Mutating a nanobody against a DUF6457 domain-containing protein

The target was a DUF6457 domain-containing protein, or possibly one domain of it, and the binder was a nanobody (VHH). All structures and outcomes here were computed rather than measured, so experiments might disagree.

Target sequence: MTVMDDWVTAACAELDLDPAEVSVPMVLDLAKDVAHQVLRPGAPVSAYLLGVAVGRGADPAATAARLSRLAGSWPVELDGTAPTG

Starting nanobody: QVQLQESGGGLVEAGGSLRLSCLGSGLTIKYYKMGWFRQAPGKEREFVASIRSGDGATNYADSVKGRFTISRDNAKNTVYLQMSSLKPEDTAVYYCAGKSGYEPQVWGQGTQVTVSS

Computed backbone of the complex, before any changes:
Amino acid sequence: MTVMDDWVTAACAELDLDPAEVSVPMVLDLAKDVAHQVLRPGAPVSAYLLGVAVGRGADPAATAARLSRLAGSWPVELDGTAPTG
Amino acid sequence: QVQLQESGGGLVEAGGSLRLSCLGSGLTIKYYKMGWFRQAPGKEREFVASIRSGDGATNYADSVKGRFTISRDNAKNTVYLQMSSLKPEDTAVYYCAGKSGYEPQVWGQGTQVTVSS
Repeated sequence: MTVMDDWVTAACAELDLDPAEVSVPMVLDLAKDVAHQVLRPGAPVSAYLLGVAVGRGADPAATAARLSRLAGSWPVELDGTAPTG
Repeated sequence: QVQLQESGGGLVEAGGSLRLSCLGSGLTIKYYKMGWFRQAPGKEREFVASIRSGDGATNYADSVKGRFTISRDNAKNTVYLQMSSLKPEDTAVYYCAGKSGYEPQVWGQGTQVTVSS
């Protein structure tokens, strides 16, 4: 078991949640998509938004995919005059 | 710090083809909007092509449409510029660039492409 597995198990017990209902890889993939394509602090905020939506009945995988697609299409522009450093 | 390294430049005759590569190190290009710019002697750096991180949507300068193709290979962490039907006016230093969200844009050092008559 990894330190992440141990943490999630303990955190789920504290919150009276079933760890079998939690997909760490799914949440980490969403966090990476947002951190890299939008902004780093957006990653924990998006994970929270996913949890809120799921708690209201949204499908976890579908909701994470929607947010990841939004992150991937987030407006980013290359600037030919941008500083080199 | 992230770094980009271009390669594949050289001397080529007009009408010829050349493929430029841009290898990322310290970064994962699948999250980056990647692009190519070029600068001829005495001229300003100009946009050539770009490829978006998510859906891979491409965009090209009018002067290269139909002749150049940008692509990426996320497994090799590399972006390509396939250049065909080269003309002397394509002679320039070609620079790879990448941008990820609000982080500062990254540039390569450039690779020289020279198209002879």

Numbering runs sequentially along each chain, without an antibody scheme. In the starting model, the binder's CDR1 laid Tyr31 against target His36 and Gln37, while Lys33 hydrogen-bonded to the target's Val76 backbone and touched Leu78. In CDR2, Ser53 bonded to target Gln37, and Gly54 to the Gly72 backbone. CDR3 reached the target around His36 to Leu39 and Val76 to Asp79, with framework residues Phe37 and Trp107 resting near target Gly80.

Every mutation was on the binder. Each step was made from, and compared with, the current lead, meaning the best design up to then.

Step 1. For methionine in place of Ser50, predicted binding was lower. This CDR2 serine only grazed target Leu78, and the variant could not be placed reliably. The longer side chain may have lacked room. The starting design remained the current lead.

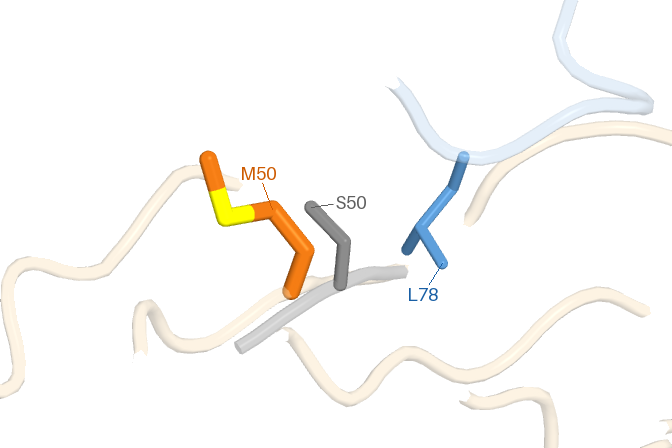
Methionine in place of Ser50 near target Leu78, with the old side chain gray, the new one orange and target residues blue. Each close-up shows one of several predicted models, with close polar atoms joined by dashes; the discussion ignores those that don't recur across predictions.

Step 2. So here's the deal with tryptophan in place of Tyr31, glutamate in place of Gly98 and leucine in place of Tyr102: predicted binding was far worse. Tyr31 had leaned on target His36 and Gln37, Gly98 had skimmed Leu78, and Tyr102 had touched Leu39 and bonded to Val38 through its backbone. No dependable complex emerged, so blame could not be assigned, though a charge beside greasy Leu78 was a plausible liability. All were dropped.

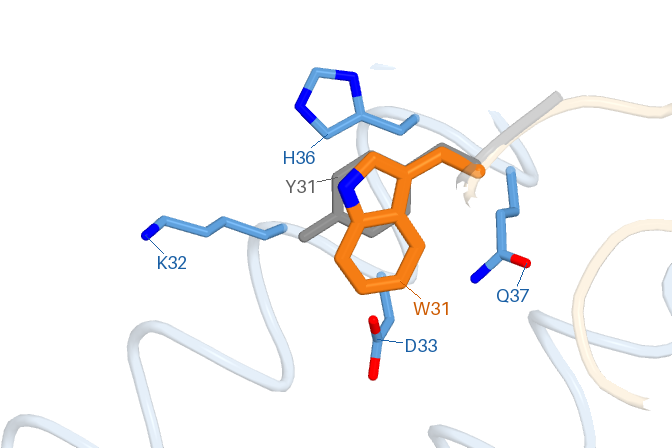
Tryptophan in place of Tyr31, laid onto the earlier pose, with target Lys32, Asp33, His36 and Gln37.

Step 3. The binder bearing serine in place of Lys30 and arginine in place of Lys99 was predicted to stick about as well as the current lead. Position 30, in CDR1, just brushed target Gln37 either way. Arg99, in CDR3, kept the contact with target Val76 and added a hydrogen bond to the Glu77 backbone. Binder Tyr31 and Trp107 also gained bonds, to target Asp33 and the Pro83 backbone respectively. The extra contacts brought no net gain, and the pair was not kept.

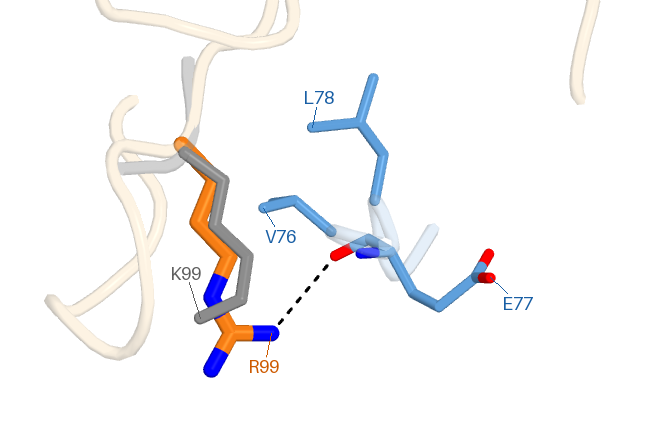
Arginine in place of Lys99, with target Val76, Glu77 and Leu78.

Step 4. With arginine in place of Lys99 installed alone, the model gave a superior binder. Arg99 again lay against target Val76 and bonded to the Glu77 backbone, probably helped by arginine's longer reach and additional hydrogen-bond donors. This suggested that Ser30 had offset the benefit in step 3. The variant became the current lead.

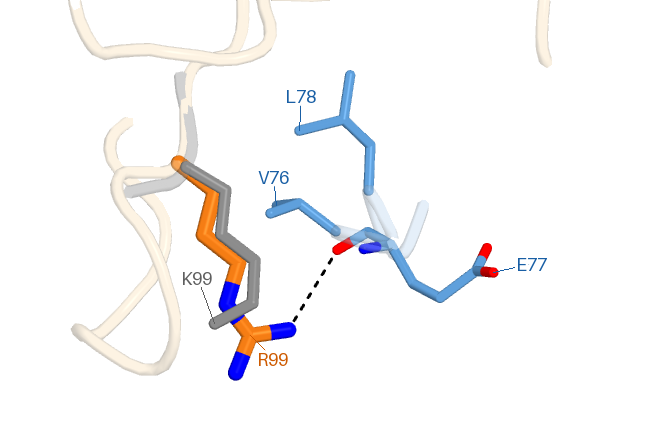
Arginine in place of Lys99 as a single mutation, near target Val76, Glu77 and Leu78.

Step 5. For aspartate in place of Tyr31, predicted affinity fell sharply. The ring had covered target His36 and Gln37, and without it the binding position became uncertain. A short carboxylate offers little comparable surface and might be repelled by target Asp33. Tyr31 stayed.

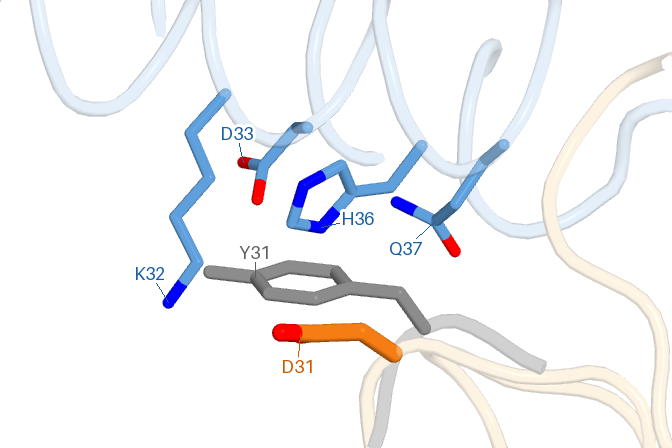
Aspartate in place of Tyr31, with target Lys32, Asp33, His36 and Gln37.

Step 6. With leucine in place of both Lys33 and Met34, and aspartate in place of Arg52, the modelled interaction suffered. Lys33 had bonded to the target's Val76 backbone and lain along Val76 and Leu78, Met34 had hardly reached Leu78, and Arg52 had touched Ser73. The variant found no convincing placement. Leucine cannot replace lysine's side-chain hydrogen bonding, but no mutation was isolated, and the set was discarded.

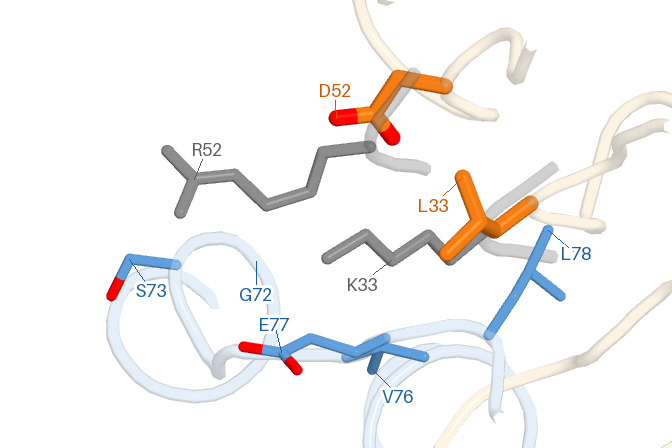
Leucine in place of Lys33 and aspartate in place of Arg52, with target Gly72, Ser73 and Val76 to Leu78.

Step 7. For leucine in place of Tyr31 and aspartate in place of Ser100, predicted binding was much lower. The mutations replaced the ring against target His36 and Gln37 and the CDR3 serine that bonded to the His36 backbone. The resulting pose was unreliable. Either could have been responsible, since both disturbed the same patch, and neither was kept.

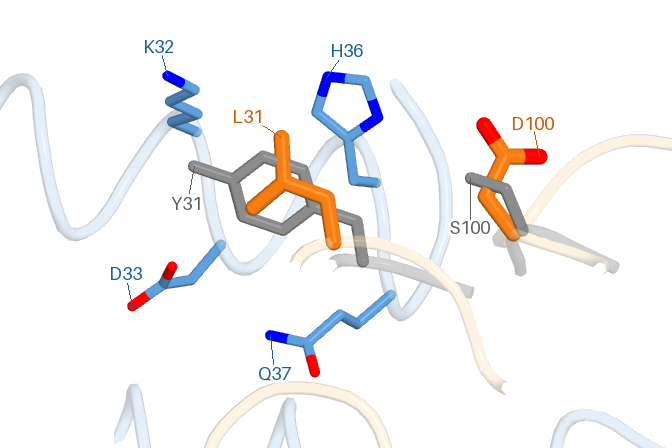
Leucine in place of Tyr31 and aspartate in place of Ser100, with target Lys32, Asp33, His36 and Gln37.

Step 8. The variant with tyrosine in place of Ser53 and methionine in place of Gly54 was expected to bind far worse. These small CDR2 residues had bonded to target Gln37 and the Gly72 backbone, and their replacements yielded no trustworthy complex. The combined bulk may have crowded the site, or the loop may have needed glycine's flexibility. The current lead stood.

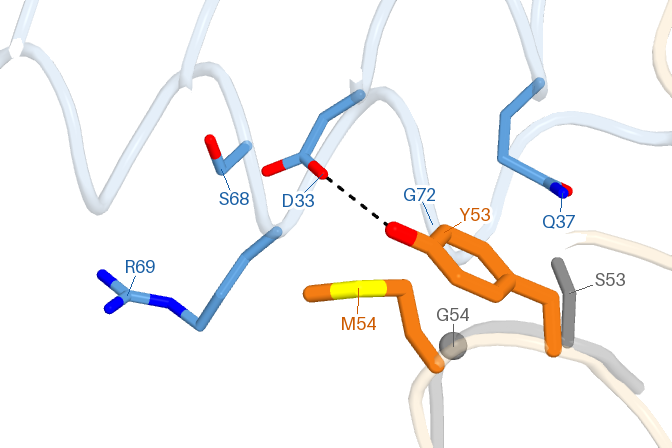
Tyrosine in place of Ser53 and methionine in place of Gly54, with target Asp33, Gln37, Ser68, Arg69 and Gly72.

Step 9. The binder bearing histidine in place of Ser53 was predicted to stick better than the current lead. Where serine had bonded to target Gln37, histidine nestled against Gln37, Gly72 and Val76 and bonded to the backbones of Ala71 and Trp74. Its compact ring can both donate and accept hydrogen bonds, which apparently suited this niche. Binder Gly54 switched its bond from target Gly72 to Gln37, while binder Asp55 took over the Gly72 backbone bond and touched Ser73. His53 was carried forward.

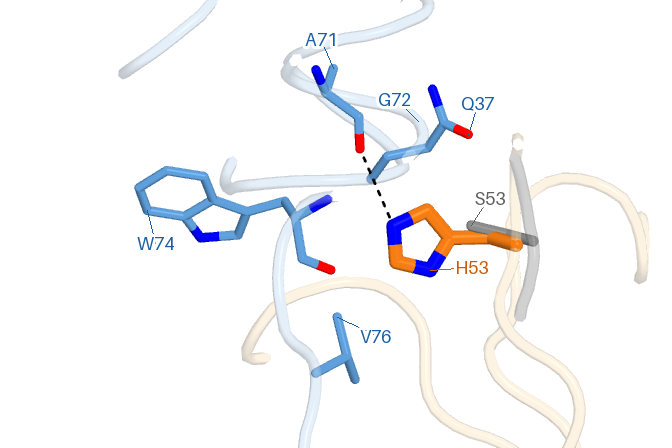
Histidine in place of Ser53, with target Gln37, Ala71, Gly72, Trp74 and Val76.

Step 10. With phenylalanine in place of Gly35 installed, the prediction was a far inferior binder. At this CDR1 position, the ring turned a marginal contact with target Leu78 into a full one, and binder Arg99 gained a salt bridge to target Asp79, among other additions. However, binder Lys33 lost its contact with Leu78, Phe37 with Gly80, and Asp55 with Ser73. The ring seemed to have pushed its neighbours out of position, and Gly35 was retained.

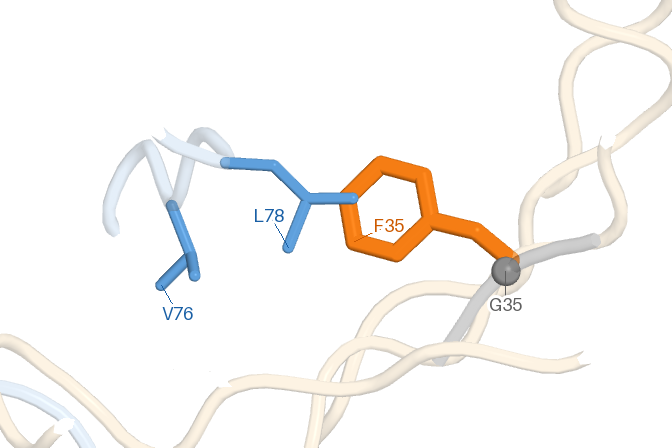
Phenylalanine in place of Gly35, with target Val76 and Leu78.

Step 11. For alanine in place of Arg52 and glycine in place of Asp55, computed affinity fell steeply. Both original residues had touched target Ser73, with Arg52 bonding to its backbone and Asp55 to that of Gly72. The variant had no well-defined placement, perhaps because trimming both left too little against this helix end. It was set aside.

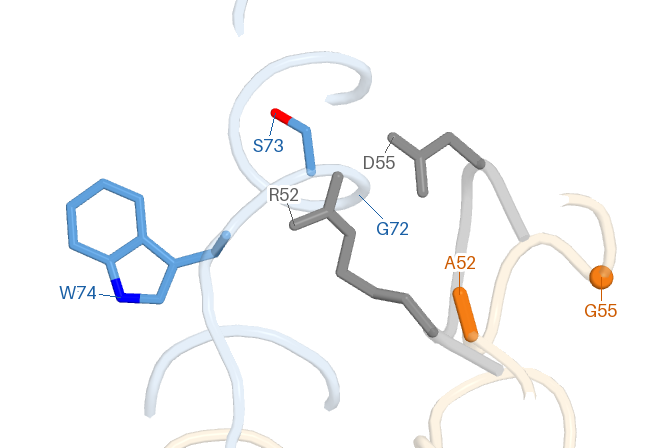
Alanine in place of Arg52 and glycine in place of Asp55, with target Gly72, Ser73 and Trp74.

Step 12. With leucine in place of Met34 and arginine in place of Tyr102, the modelled interaction benefited. By now Tyr102, in CDR3, only skimmed target Val38, Leu39 and Trp74, whereas arginine settled against Leu39, plausibly using its flexible hydrocarbon stem. Leu34 stayed as peripheral to target Leu78 as methionine had been. The visible change was at 102, but neither mutation was tested alone. Both entered the current lead.

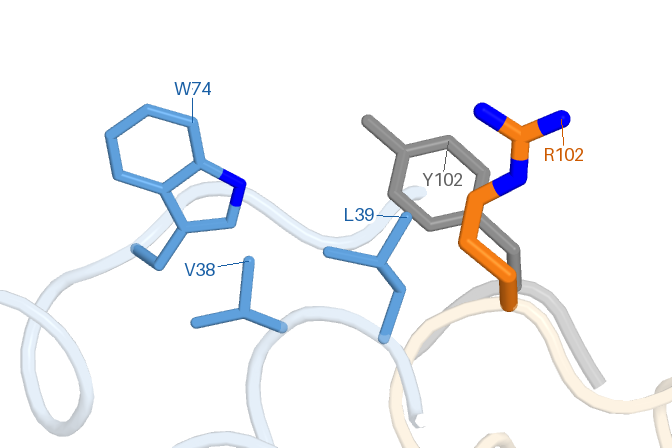
Arginine in place of Tyr102, with target Val38, Leu39 and Trp74.

Step 13. For aspartate in place of Ser50, predicted binding was steady. Both residues made only glancing contact with target Leu78. Taken with step 1, this hinted that length mattered more here than charge. Ser50 stayed.

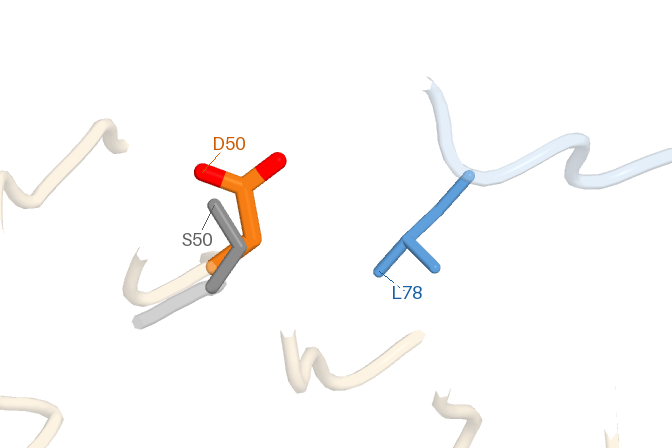
Aspartate in place of Ser50, near target Leu78.

Step 14. Here's how leucine in place of Ser100 and arginine in place of Gln105 fared: predicted binding was far worse. Ser100 had bonded to the target's His36 backbone, while Gln105, also in CDR3, had lain against Leu78 and Asp79 and bonded to the Asp79 backbone. Even with that acidic residue available to the arginine, no credible pose formed. Either replacement could have done the damage, and both were dropped.

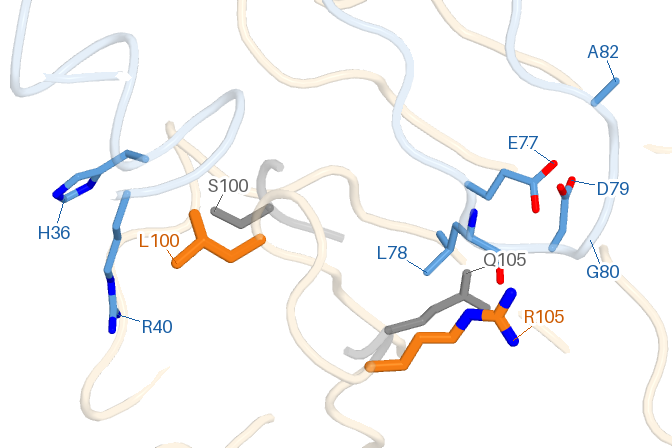
Leucine in place of Ser100 and arginine in place of Gln105, with target His36, Arg40, Glu77 to Gly80 and Ala82.

Step 15. The binder bearing serine in place of Gly101 was predicted to stick far less well than the current lead. It kept the backbone bond to target His36 and added contact with Gln37 and Val38, so the contacts did not explain the drop. CDR3 may have needed a backbone shape that glycine adopts more easily. Gly101 remained.

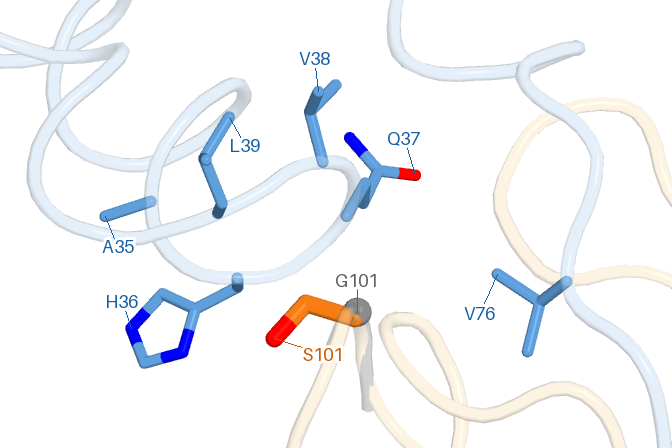
Serine in place of Gly101, with target Ala35 to Leu39 and Val76.

Step 16. With aspartate in place of Glu103 installed, the model gave a roughly equivalent binder. The shorter CDR3 acid gave up some packing against target Arg40 but preserved the salt bridge, suggesting that the charge mattered more than the length. The current lead was unchanged.

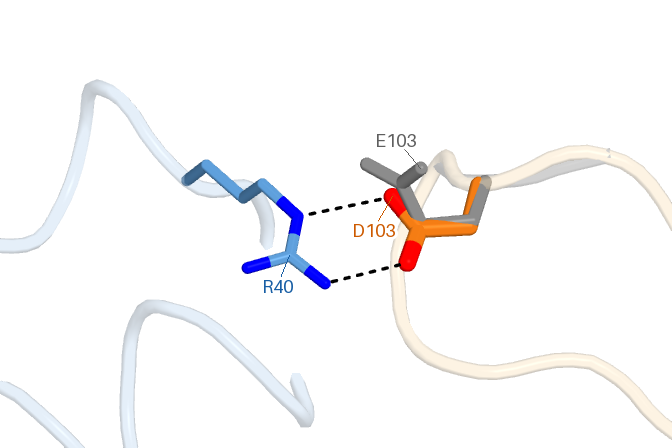
Aspartate in place of Glu103, with target Arg40.

Step 17. For serine in place of His53, a reversal of step 9, predicted affinity fell. Serine recovered its bond to target Gln37 but lost the ring's packing and its bonds to the Ala71 and Trp74 backbones. Binder Gly54 reclaimed target Gly72, and binder Asp55 let go of Gly72 and Ser73. This supported the earlier reading of His53, which stayed.

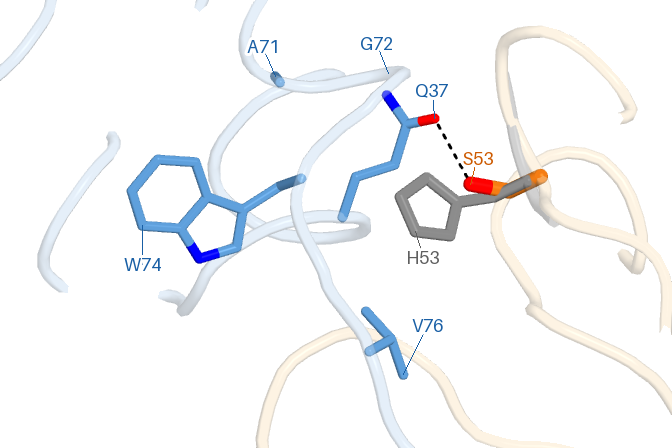
Serine in place of His53, with target Gln37, Ala71, Gly72, Trp74 and Val76.

Step 18. With leucine in place of Arg52, glutamine in place of Arg102 and aspartate in place of Glu103, the modelled interaction benefited. Leu52 still touched target Ser73 but no longer bonded to its backbone, Gln102 kept the Leu39 contact, and Asp103 kept the Arg40 salt bridge. Binder Gly54 lost its bond to target Gln37. These contacts did not account for the gain, though removing arginines may have eased repulsion or the cost of immobilizing long side chains. Asp103 alone had been neutral, and the other mutations were not separated. All were kept.

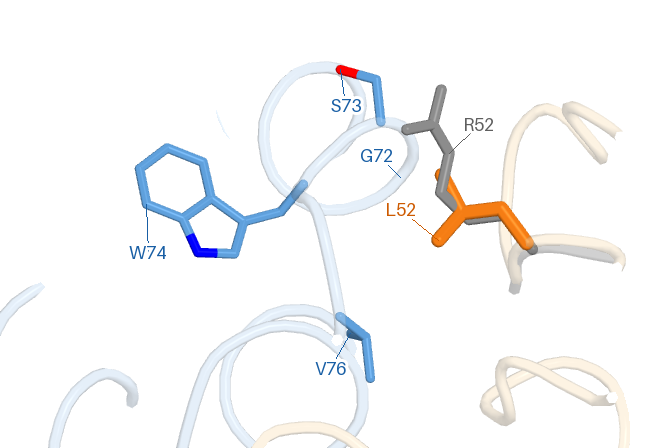
Leucine in place of Arg52, with target Gly72, Ser73, Trp74 and Val76.

The step 18 design was the best overall, with a confidently modelled interface and far better predicted binding than the start. It carried Leu34, Leu52, His53, Arg99, Gln102 and Asp103.

Final nanobody: QVQLQESGGGLVEAGGSLRLSCLGSGLTIKYYKLGWFRQAPGKEREFVASILHGDGATNYADSVKGRFTISRDNAKNTVYLQMSSLKPEDTAVYYCAGRSGQDPQVWGQGTQVTVSS

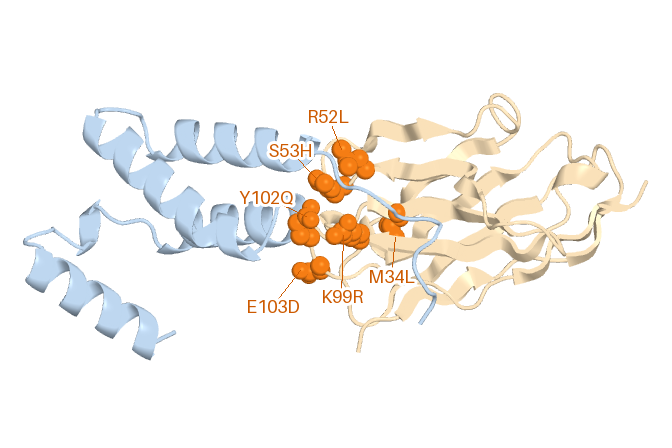
The whole final complex, with the target pale blue, the binder pale orange and side chains that differ from the start as orange spheres.

So what did this target want? The predictions favored side chains that could lie against its surface while bonding to exposed backbone. The clearest cases were binder His53, between target Gln37 and the Ala71 to Val76 stretch, and binder Arg99, along Val76 and Glu77. Around target His36 and Gln37, they favored keeping the Tyr31 ring, the small polar Ser100 and Gly101. Binder Lys33, Phe37, Gln105 and Trp107 held the target's loop from Val76 onward, and Leu52 and Asp55 covered Ser73, though none was tested alone. Either acid at binder position 103 suited target Arg40, and arginine or glutamine at 102 could rest on Leu39.

The predictions argued against bulk at binder positions 35 and 50 beside target Leu78, aspartate at 31, even a small side chain at 101, and enlarging 53 and 54 together or trimming 52 and 55 together. They favored new contacts that fitted within the existing interface, since added contacts alone did not guarantee better predicted binding.